# A nanobody against Raineyella thioredoxin

The binder covered a patch of Raineyella thioredoxin formed by two helical stretches and neighbouring loops, where small hydrophobic side chains lay among acidic ones. Nothing here was made or assayed: structures and binding effects alike were computed.

Target: MENPTLDAVTDTTFAERVLAAEVPVLVDYWATWCSPCRQLDPILEELAVRYRDRVRFLRLDTDANAVTPDAQRVRGVPTVQIFVAGQEVRRFQGAKTKRELQDAVESVLA

Starting nanobody: DVQLQESGGGLVQAGGSLRLSCAASGSIFSFQVLGWWRQAPGKEREFVARILDGVTTKLADSVKGRFTISIDSAENTLALQMNRLKPEDTAVYYCFAANLLAYWGQGTQVTVSS

Predicted structure:
């Protein structure tokens, strides 16, 4: 068995998997050309394991899925959003530390 | 601009039934996800039911077997039939619709007395 990795979300699955989710959702907007996005990958993968079943961690490839980033006013990558009950409650642009991301996740679980 | 308006809330005795409706300012069929969420006093908003792509339904465990979600194509409304109501079903019920953005109604109060 491989270690868990972040599931993808797309323009066609965003409404169901993010906006209508029953748990908080963290969405990572990324692209293959984005060097700072690679700094986030291991952090988000670790947090996804830690918070499995309590927070859904998804990634969205902005080159393959242009409609959602535009609608969500995502201006660059990496960008992280956290949704609760269909509402964005946190947004971060740029690489963040594990502490910053974990604190944000904990704040929506309190 | 999308507008959602709930109706059908009210006061009902435990064991009773209510039917909520939600009207949309455009075609109800234009949304990928349609659903109902509720918020009781002092609690966070919680999922009740949804329809995906007009076909695939899901209900919260707490209401499964008692509530039914449906689309009324003739009235262009989303409906929630609530049977065997319990005091713990007391909440403001919100209509929800989503494609790339989420839209919420104003909410309608449901109060279930013992």
């Amino acid at each position: 068995m491989e270690n868990p990795t972040l599931d993808a979300v797309t323009d066609t699955t965003f409404a169901e998997r993010v906006l209508a989710a029953e748990v908080p959702v963290l969405v990572d907007y990324w692209a293959t050309w984005c060097s700072p996005c690679r700094q986030l990958d291991p952090i988000l993968e670790e947090l996804a394991v830690r918070y499995r079943d309590r927070v859904r961690f998804l990634r969205l490839d902005t080159d393959a899925n242009a409609v959602t980033p535009d609608a969500q006013r995502v201006r660059g990558v990496p960008t992280v959003q956290i949704f609760v009950a269909g509402q964005e409650v946190r947004r971060f642009q740029g690489a963040k530390t594990k502490r910053e991301l974990q604190d944000a996740v904990e704040s929506v679980l309190a | 601009d999308v507008q959602l308006q709930e109706s059908g809330g009210g006061l009902v005795q435990a064991g009773g039934s209510l039917r909520l409706s939600c009207a949309a300012s455009g075609s109800i069929f234009s949304f990928q996800v349609l659903g109902w969420w509720r918020q009781a006093p002092g609690k966070e908003r919680e999922f009740v039911a949804r329809i995906l792509d007009g076909v695939t339904t899901k209900l919260a465990d707490s209401v499964k077997g008692r509530f039914t979600i449906s689309i009324d194509s003739a009235e262009n409304t989303l409906a929630l039939q609530m049977n065997r109501l319990k005091p713990e079903d007391t909440a403001v019920y919100y209509c929800f619709a989503a494609n790339l953005l989420a839209y919420w109604g104003q909410g309608t109060q449901v109060t279930v007395s013992s």

Numbering runs sequentially along each chain, not by an antibody convention. Mutations were all in the binder, and each trial was compared with the parent sequence, the best design up to that point.

## Trial 1: K58R/L101N

The binder's Lys58 (CDR2) formed a salt bridge with target Glu22, while Leu101 (CDR3) grazed target Leu19, Ala71 and Gln72. The pair was predicted to weaken binding. Arg58 kept the bridge and Asn101 brushed only Leu19, so lost hydrophobic cover may have been the cost.

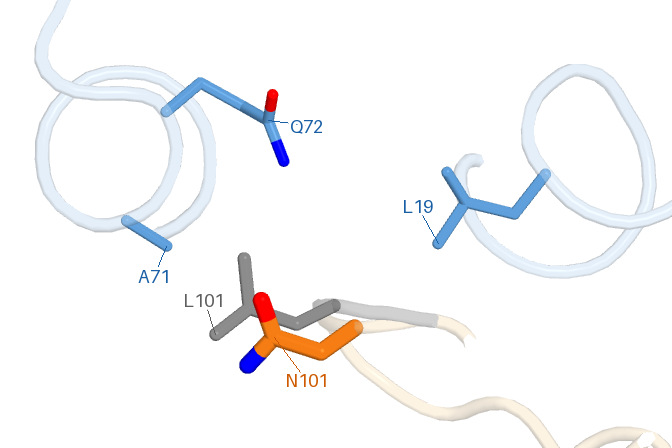
L101N near target Leu19, Ala71 and Gln72, with the old side chain gray, the new one orange and target residues blue. Here and below, any dashes link polar atoms that lie close in one sampled model; the discussion ignores those that don't recur across predictions.

## Trial 2: F96L/L100I

In CDR3, Phe96 rested on target Leu19 and Ala20. Leu100 lay against target Val67 and Ala71, its backbone hydrogen-bonded to Gln72. Replacing both was predicted to weaken binding sharply. No reliable pose emerged, leaving the cause uncertain.

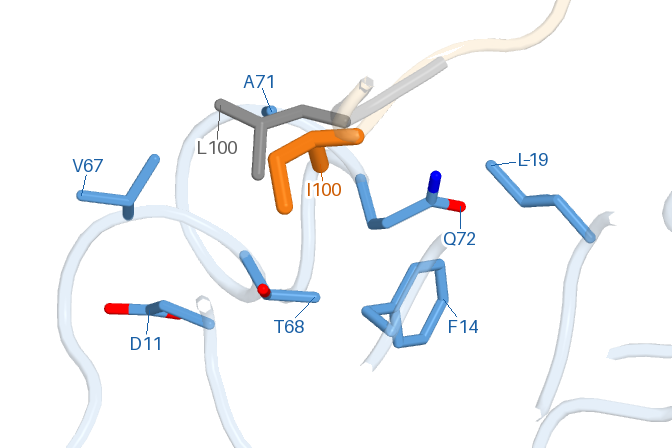
L100I beside target Val67, Ala71 and Gln72.

## Trial 3: F96W/N99Y

Phe96 covered target Leu19 and Ala20, and Asn99 (CDR3) skimmed target Ala15 and Leu19. Predicted binding weakened greatly. The complex could not be modelled with confidence; two larger aromatics may have crowded the helix.

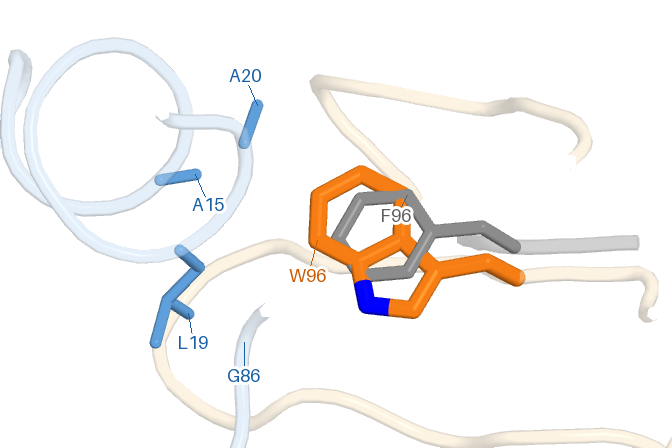
F96W beside target Leu19 and Ala20.

## Trial 4: Q32E/L100M

Gln32 (CDR1) touched target Ala15 and hydrogen-bonded to the Thr12 backbone, while Leu100 met target Val67 and Ala71. These mutations were predicted to weaken binding. Met100 added contacts with target Asp11 and Thr68, but Glu32 lost the hydrogen bond. A carboxylate probably suited this acidic neighbourhood poorly.

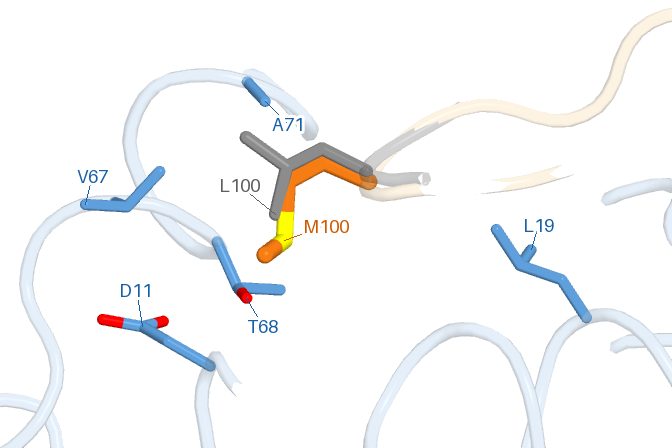
L100M among target Asp11, Val67, Thr68 and Ala71.

## Trial 5: R50L/L52G

Two CDR2 residues engaged target Glu16, Arg50 through a salt bridge and Leu52 through packing. The prediction was for much weaker binding. There was no dependable pose, plausibly because both charge pairing and side-chain bulk had gone.

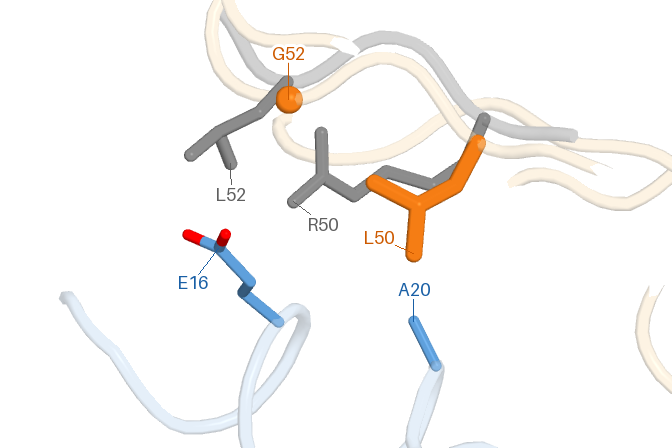
R50L/L52G near target Glu16 and Ala20.

## Trial 6: F96Y/L100I

Phe96 sat on target Leu19 and Ala20, and Leu100 on target Val67 and Ala71. This pairing was predicted to weaken binding severely. As in trial 2, no convincing pose was found, which cast suspicion on the shared, beta-branched Ile100 without isolating it.

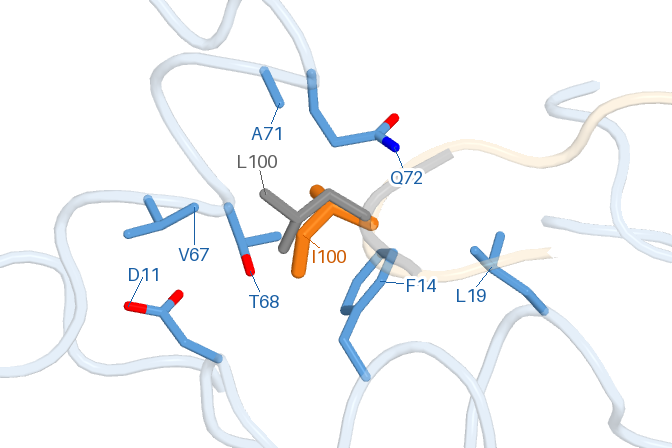
L100I with target Val67, Thr68 and Ala71.

## Trial 7: F96R/L101W

Phe96 shielded target Leu19 and Ala20, whereas Leu101 made only glancing contacts. Binding was predicted to weaken markedly. The pose was uncertain, though arginine would bring a charge onto a hydrophobic patch.

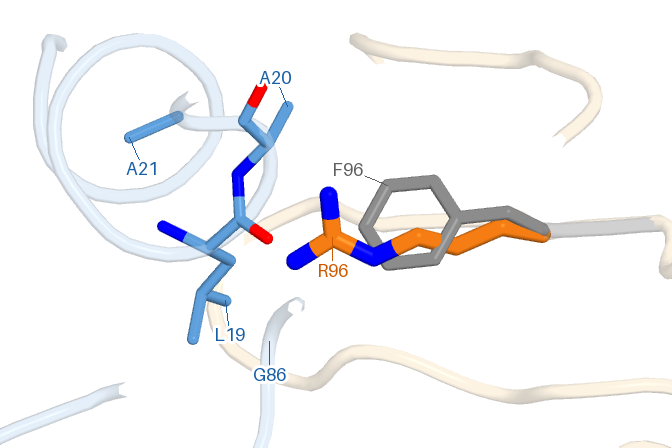
F96R, laid onto the parent's pose, near target Leu19 and Ala20.

## Trial 8: K58R/A98I

Lys58 paired with target Glu22, and Ala98 (CDR3) nestled against target Leu19. A large weakening of binding was predicted, with no trustworthy pose. Since Arg58 had kept its bridge in trial 1, the bulk of Ile98 was the likelier problem.

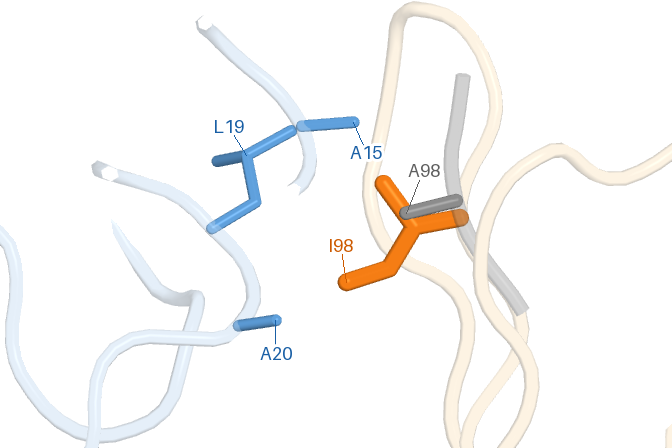
A98I near target Ala15, Leu19 and Ala20.

## Trial 9: V33N/L100F

Val33 (CDR1) contacted target Ala15 and Glu16, and Leu100 contacted target Val67 and Ala71. Together the mutations were predicted to weaken binding greatly. Without a reliable pose, the effects of polarity at 33 and bulk at 100 could not be separated.

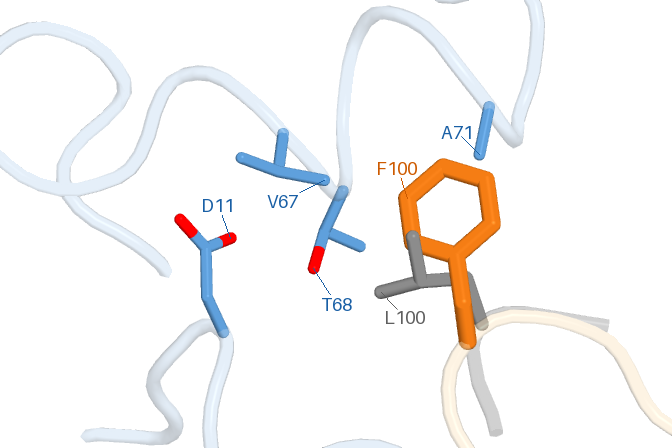
L100F, laid onto the parent's pose, near target Val67, Thr68 and Ala71.

## Trial 10: L52E/T57I

Leu52 leaned on target Glu16, while Thr57 (CDR2) had no lasting target contact. The pair was predicted to strengthen binding and became the parent sequence.

Glu52 still touched Glu16 despite their like charges, and the binder's Asp53 also came close to it. Arg50 switched its salt bridge from Glu16 to target Glu22, Gln32 gained a hydrogen bond to Glu16, and Ile57 made no steady contact. This rearrangement may have outweighed the repulsion, but the contacts did not clearly explain the gain.

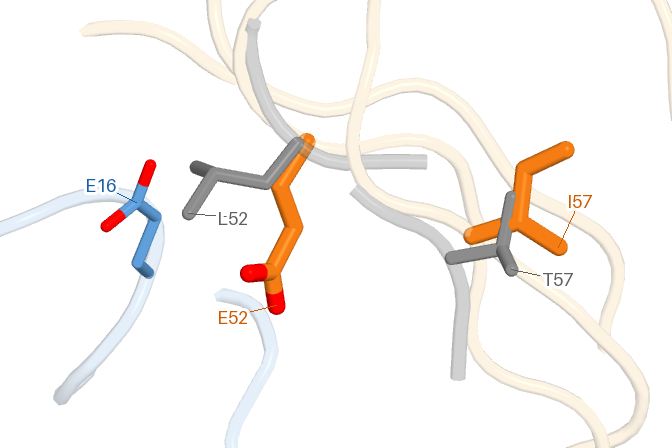
L52E/T57I with target Glu16.

## Trial 11: F29S/L100H

Phe29 (CDR1) made no steady target contact, and Leu100 now touched target Val67, Thr68 and Ala71. Predicted binding strengthened, and both mutations were carried forward.

His100 kept the backbone bond to target Gln72, packed against Asp11 and Val67, and hydrogen-bonded to Thr68. The binder's Leu101 settled onto Ala71, although Gln32 lost both its hydrogen bonds. A ring able to pack and hydrogen-bond probably suited this partly polar site, though Ser29 could have helped indirectly.

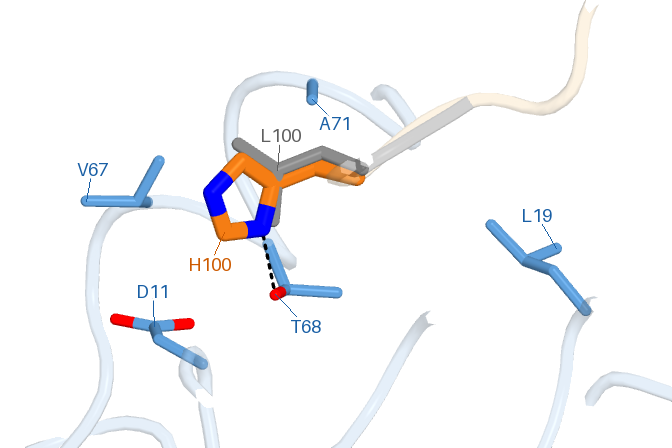
L100H among target Asp11, Val67, Thr68 and Ala71.

## Trial 12: V33I/R50E

Val33 touched target Ala15, Glu16 and Ala20, and Arg50 bridged to target Glu22. These changes were predicted to weaken binding steeply. No credible pose remained; reversing the charge opposite Glu22 was a likely reason.

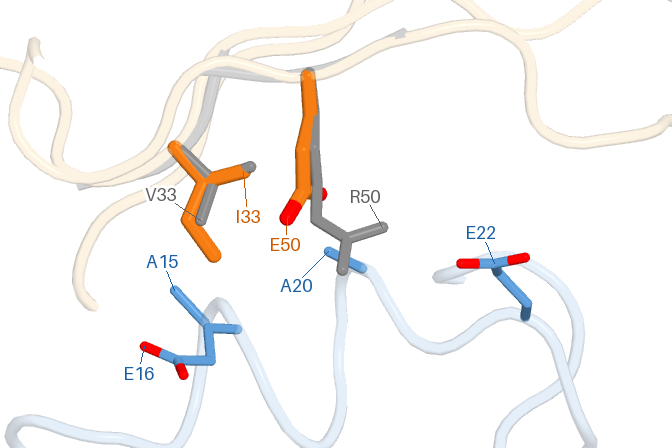
V33I/R50E, laid onto the parent's pose, near target Ala15, Glu16, Ala20 and Glu22.

## Trial 13: F96L/A98R

Both Phe96 and Ala98 lay against target Leu19, with Phe96 also reaching Ala20. Much weaker binding was predicted, and the pose was unresolved. Like Ile98 earlier, Arg98 may have been too large for the space.

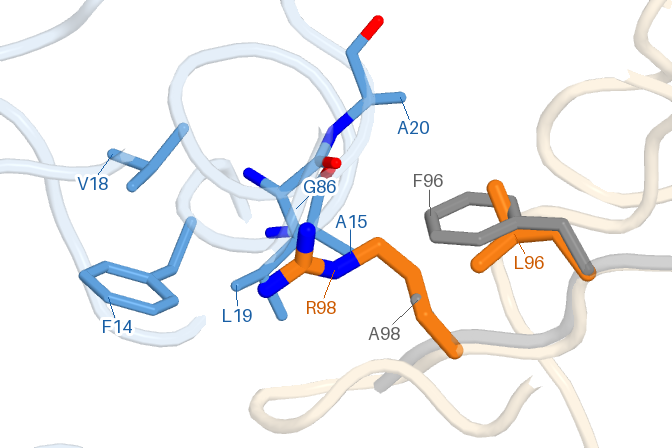
F96L/A98R, laid onto the parent's pose, near target Ala15, Leu19 and Ala20.

## Trial 14: E52L/H100L

Glu52 touched target Glu16, and His100 hydrogen-bonded to target Thr68. Restoring both leucines was predicted to weaken binding considerably. Leu100 lost the Thr68 bond and the Asp11 contact, while Lys58 replaced Arg50 as the partner of target Glu22. This suggested that at least one of Glu52 and His100 had contributed to the earlier gains.

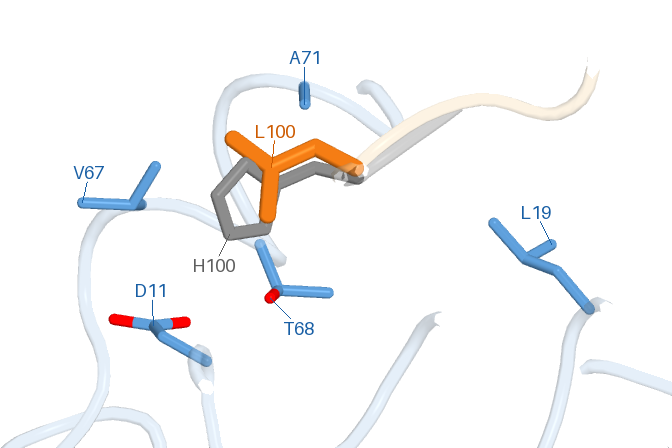
H100L among target Asp11, Val67, Thr68 and Ala71.

## Trial 15: F96L/L101T

Phe96 spanned target Leu19 and Ala20, and Leu101 rested on target Ala71. The smaller pair was predicted to weaken binding. Thr101 still met Ala71, but Leu96 reached only Ala20, so uncovering Leu19 probably mattered.

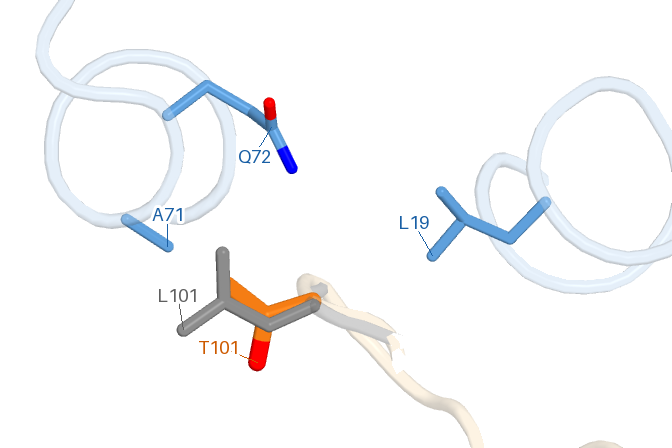
L101T near target Leu19, Ala71 and Gln72.

## Trial 16: V33Q/E52D

Val33 lay over target Ala15, Glu16 and Ala20, with Glu52 also against Glu16. Binding was predicted to weaken sharply. As with Asn33, a polar amide at 33 came with an unreliable pose, though the shorter Asp52 may have shared responsibility.

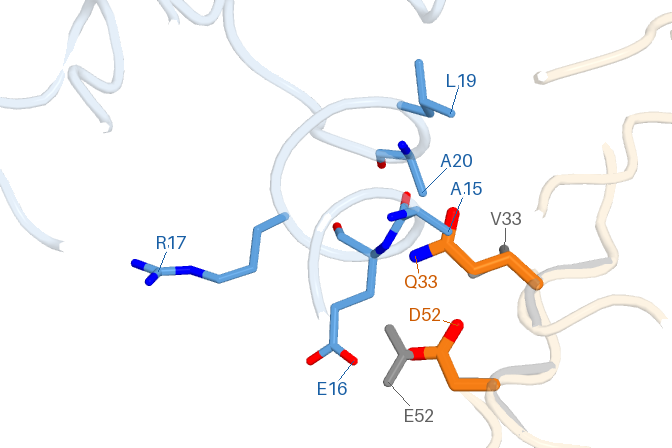
V33Q/E52D, laid onto the parent's pose, near target Ala15, Glu16 and Ala20.

## Trial 17: E52R/F96W

Glu52 sat beside the like-charged target Glu16, and Phe96 on target Leu19 and Ala20. The two mutations were predicted to weaken binding greatly. Yet Arg52 and Arg50 both formed salt bridges with Glu16, and Trp96 kept both packing partners. The contacts did not explain the loss, a reminder that added salt bridges guarantee nothing.

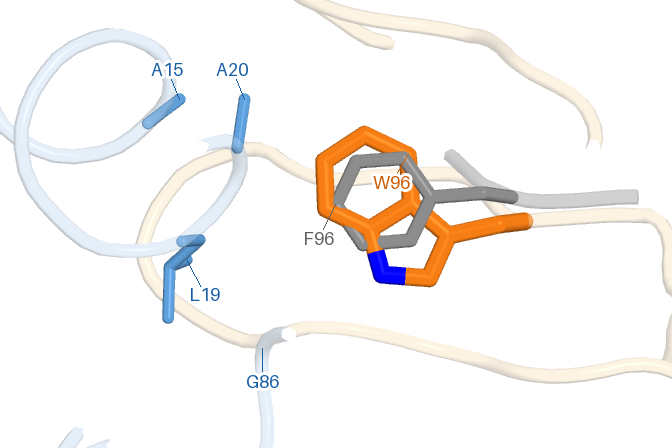
F96W with target Ala15, Leu19 and Ala20.

## Trial 18: R50I/L101F

Arg50 paired with target Glu22, and Leu101 touched target Ala71. Predicted binding weakened by a wide margin. Ile50 merely brushed target Ala20, and Phe101 made only faint contacts. Losing both the salt bridge and the close packing was the probable cause.

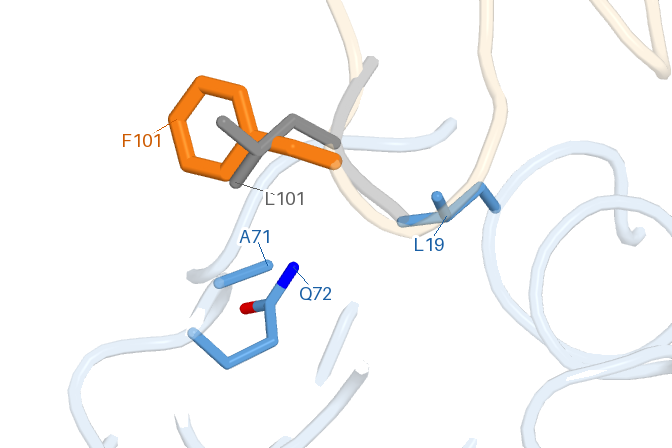
L101F near target Leu19, Ala71 and Gln72.

## Trial 19: F31I/Q32K

In CDR1, Phe31 had no steady target contact, and Gln32 now only packed against target Ala15. The pair was predicted to strengthen binding and was kept.

Lys32 retained Ala15, restored the hydrogen bond to the target's Thr12 backbone and formed a salt bridge with Glu16. Ile31 made no steady contact. A positive charge here likely complemented the acidic surface, consistent with the result for Glu32, although neither mutation was tested alone.

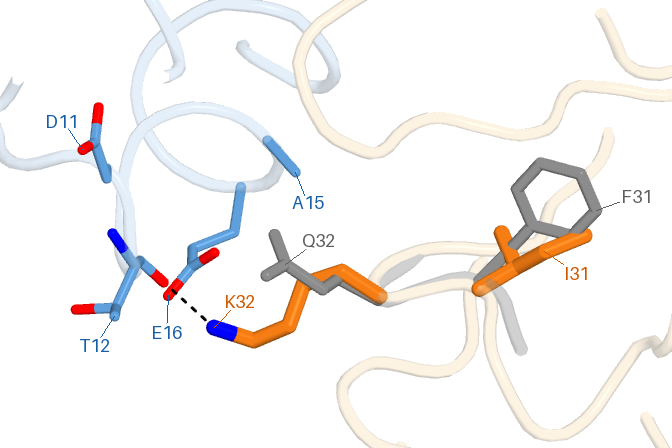
F31I/Q32K near target Asp11, Thr12, Ala15 and Glu16.

## The final design

The best design overall came from trial 19 and carried F29S/F31I/Q32K/L52E/T57I/L100H. It was predicted to bind far more strongly than the start, with a confidently modelled interface.

Final nanobody: DVQLQESGGGLVQAGGSLRLSCAASGSISSIKVLGWWRQAPGKEREFVARIEDGVTIKLADSVKGRFTISIDSAENTLALQMNRLKPEDTAVYYCFAANHLAYWGQGTQVTVSS

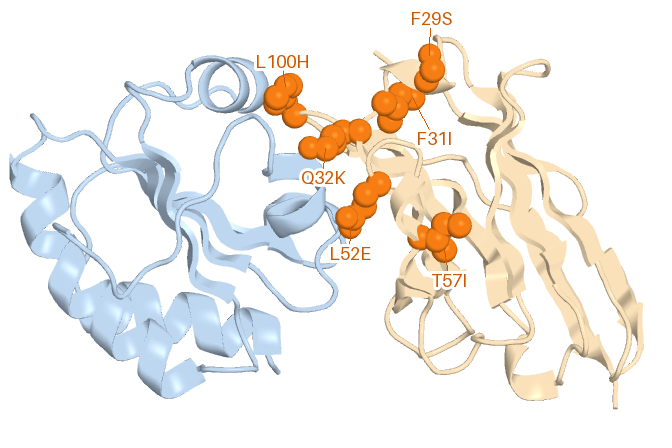
The final complex, with the target pale blue, the binder pale orange and side chains that differ from the start as orange spheres.

## What this target wants from a binder

The predictions favored hydrophobic cover for the target's Ala15, Leu19 and Ala20, supplied by the binder's Val33, Phe96, small Ala98 and Ala102. Framework Trp37 and Phe47, never varied, extended the contact to target Ala85 and Glu22.

Around that core they favored well-placed positive charges: binder Lys32 for target Glu16, and binder Arg50 for target Glu22. At the second helical stretch they favored binder His100, hydrogen-bonding to target Thr68, with binder Leu101 on target Ala71. Glu52 was retained in the binder, although its benefit remained unexplained.

The predictions argued against replacing the binder's Phe96 or Arg50, enlarging Ala98, or putting polar residues at 33 or an acid at 32. Because every trial paired two mutations, these preferences remained inferences.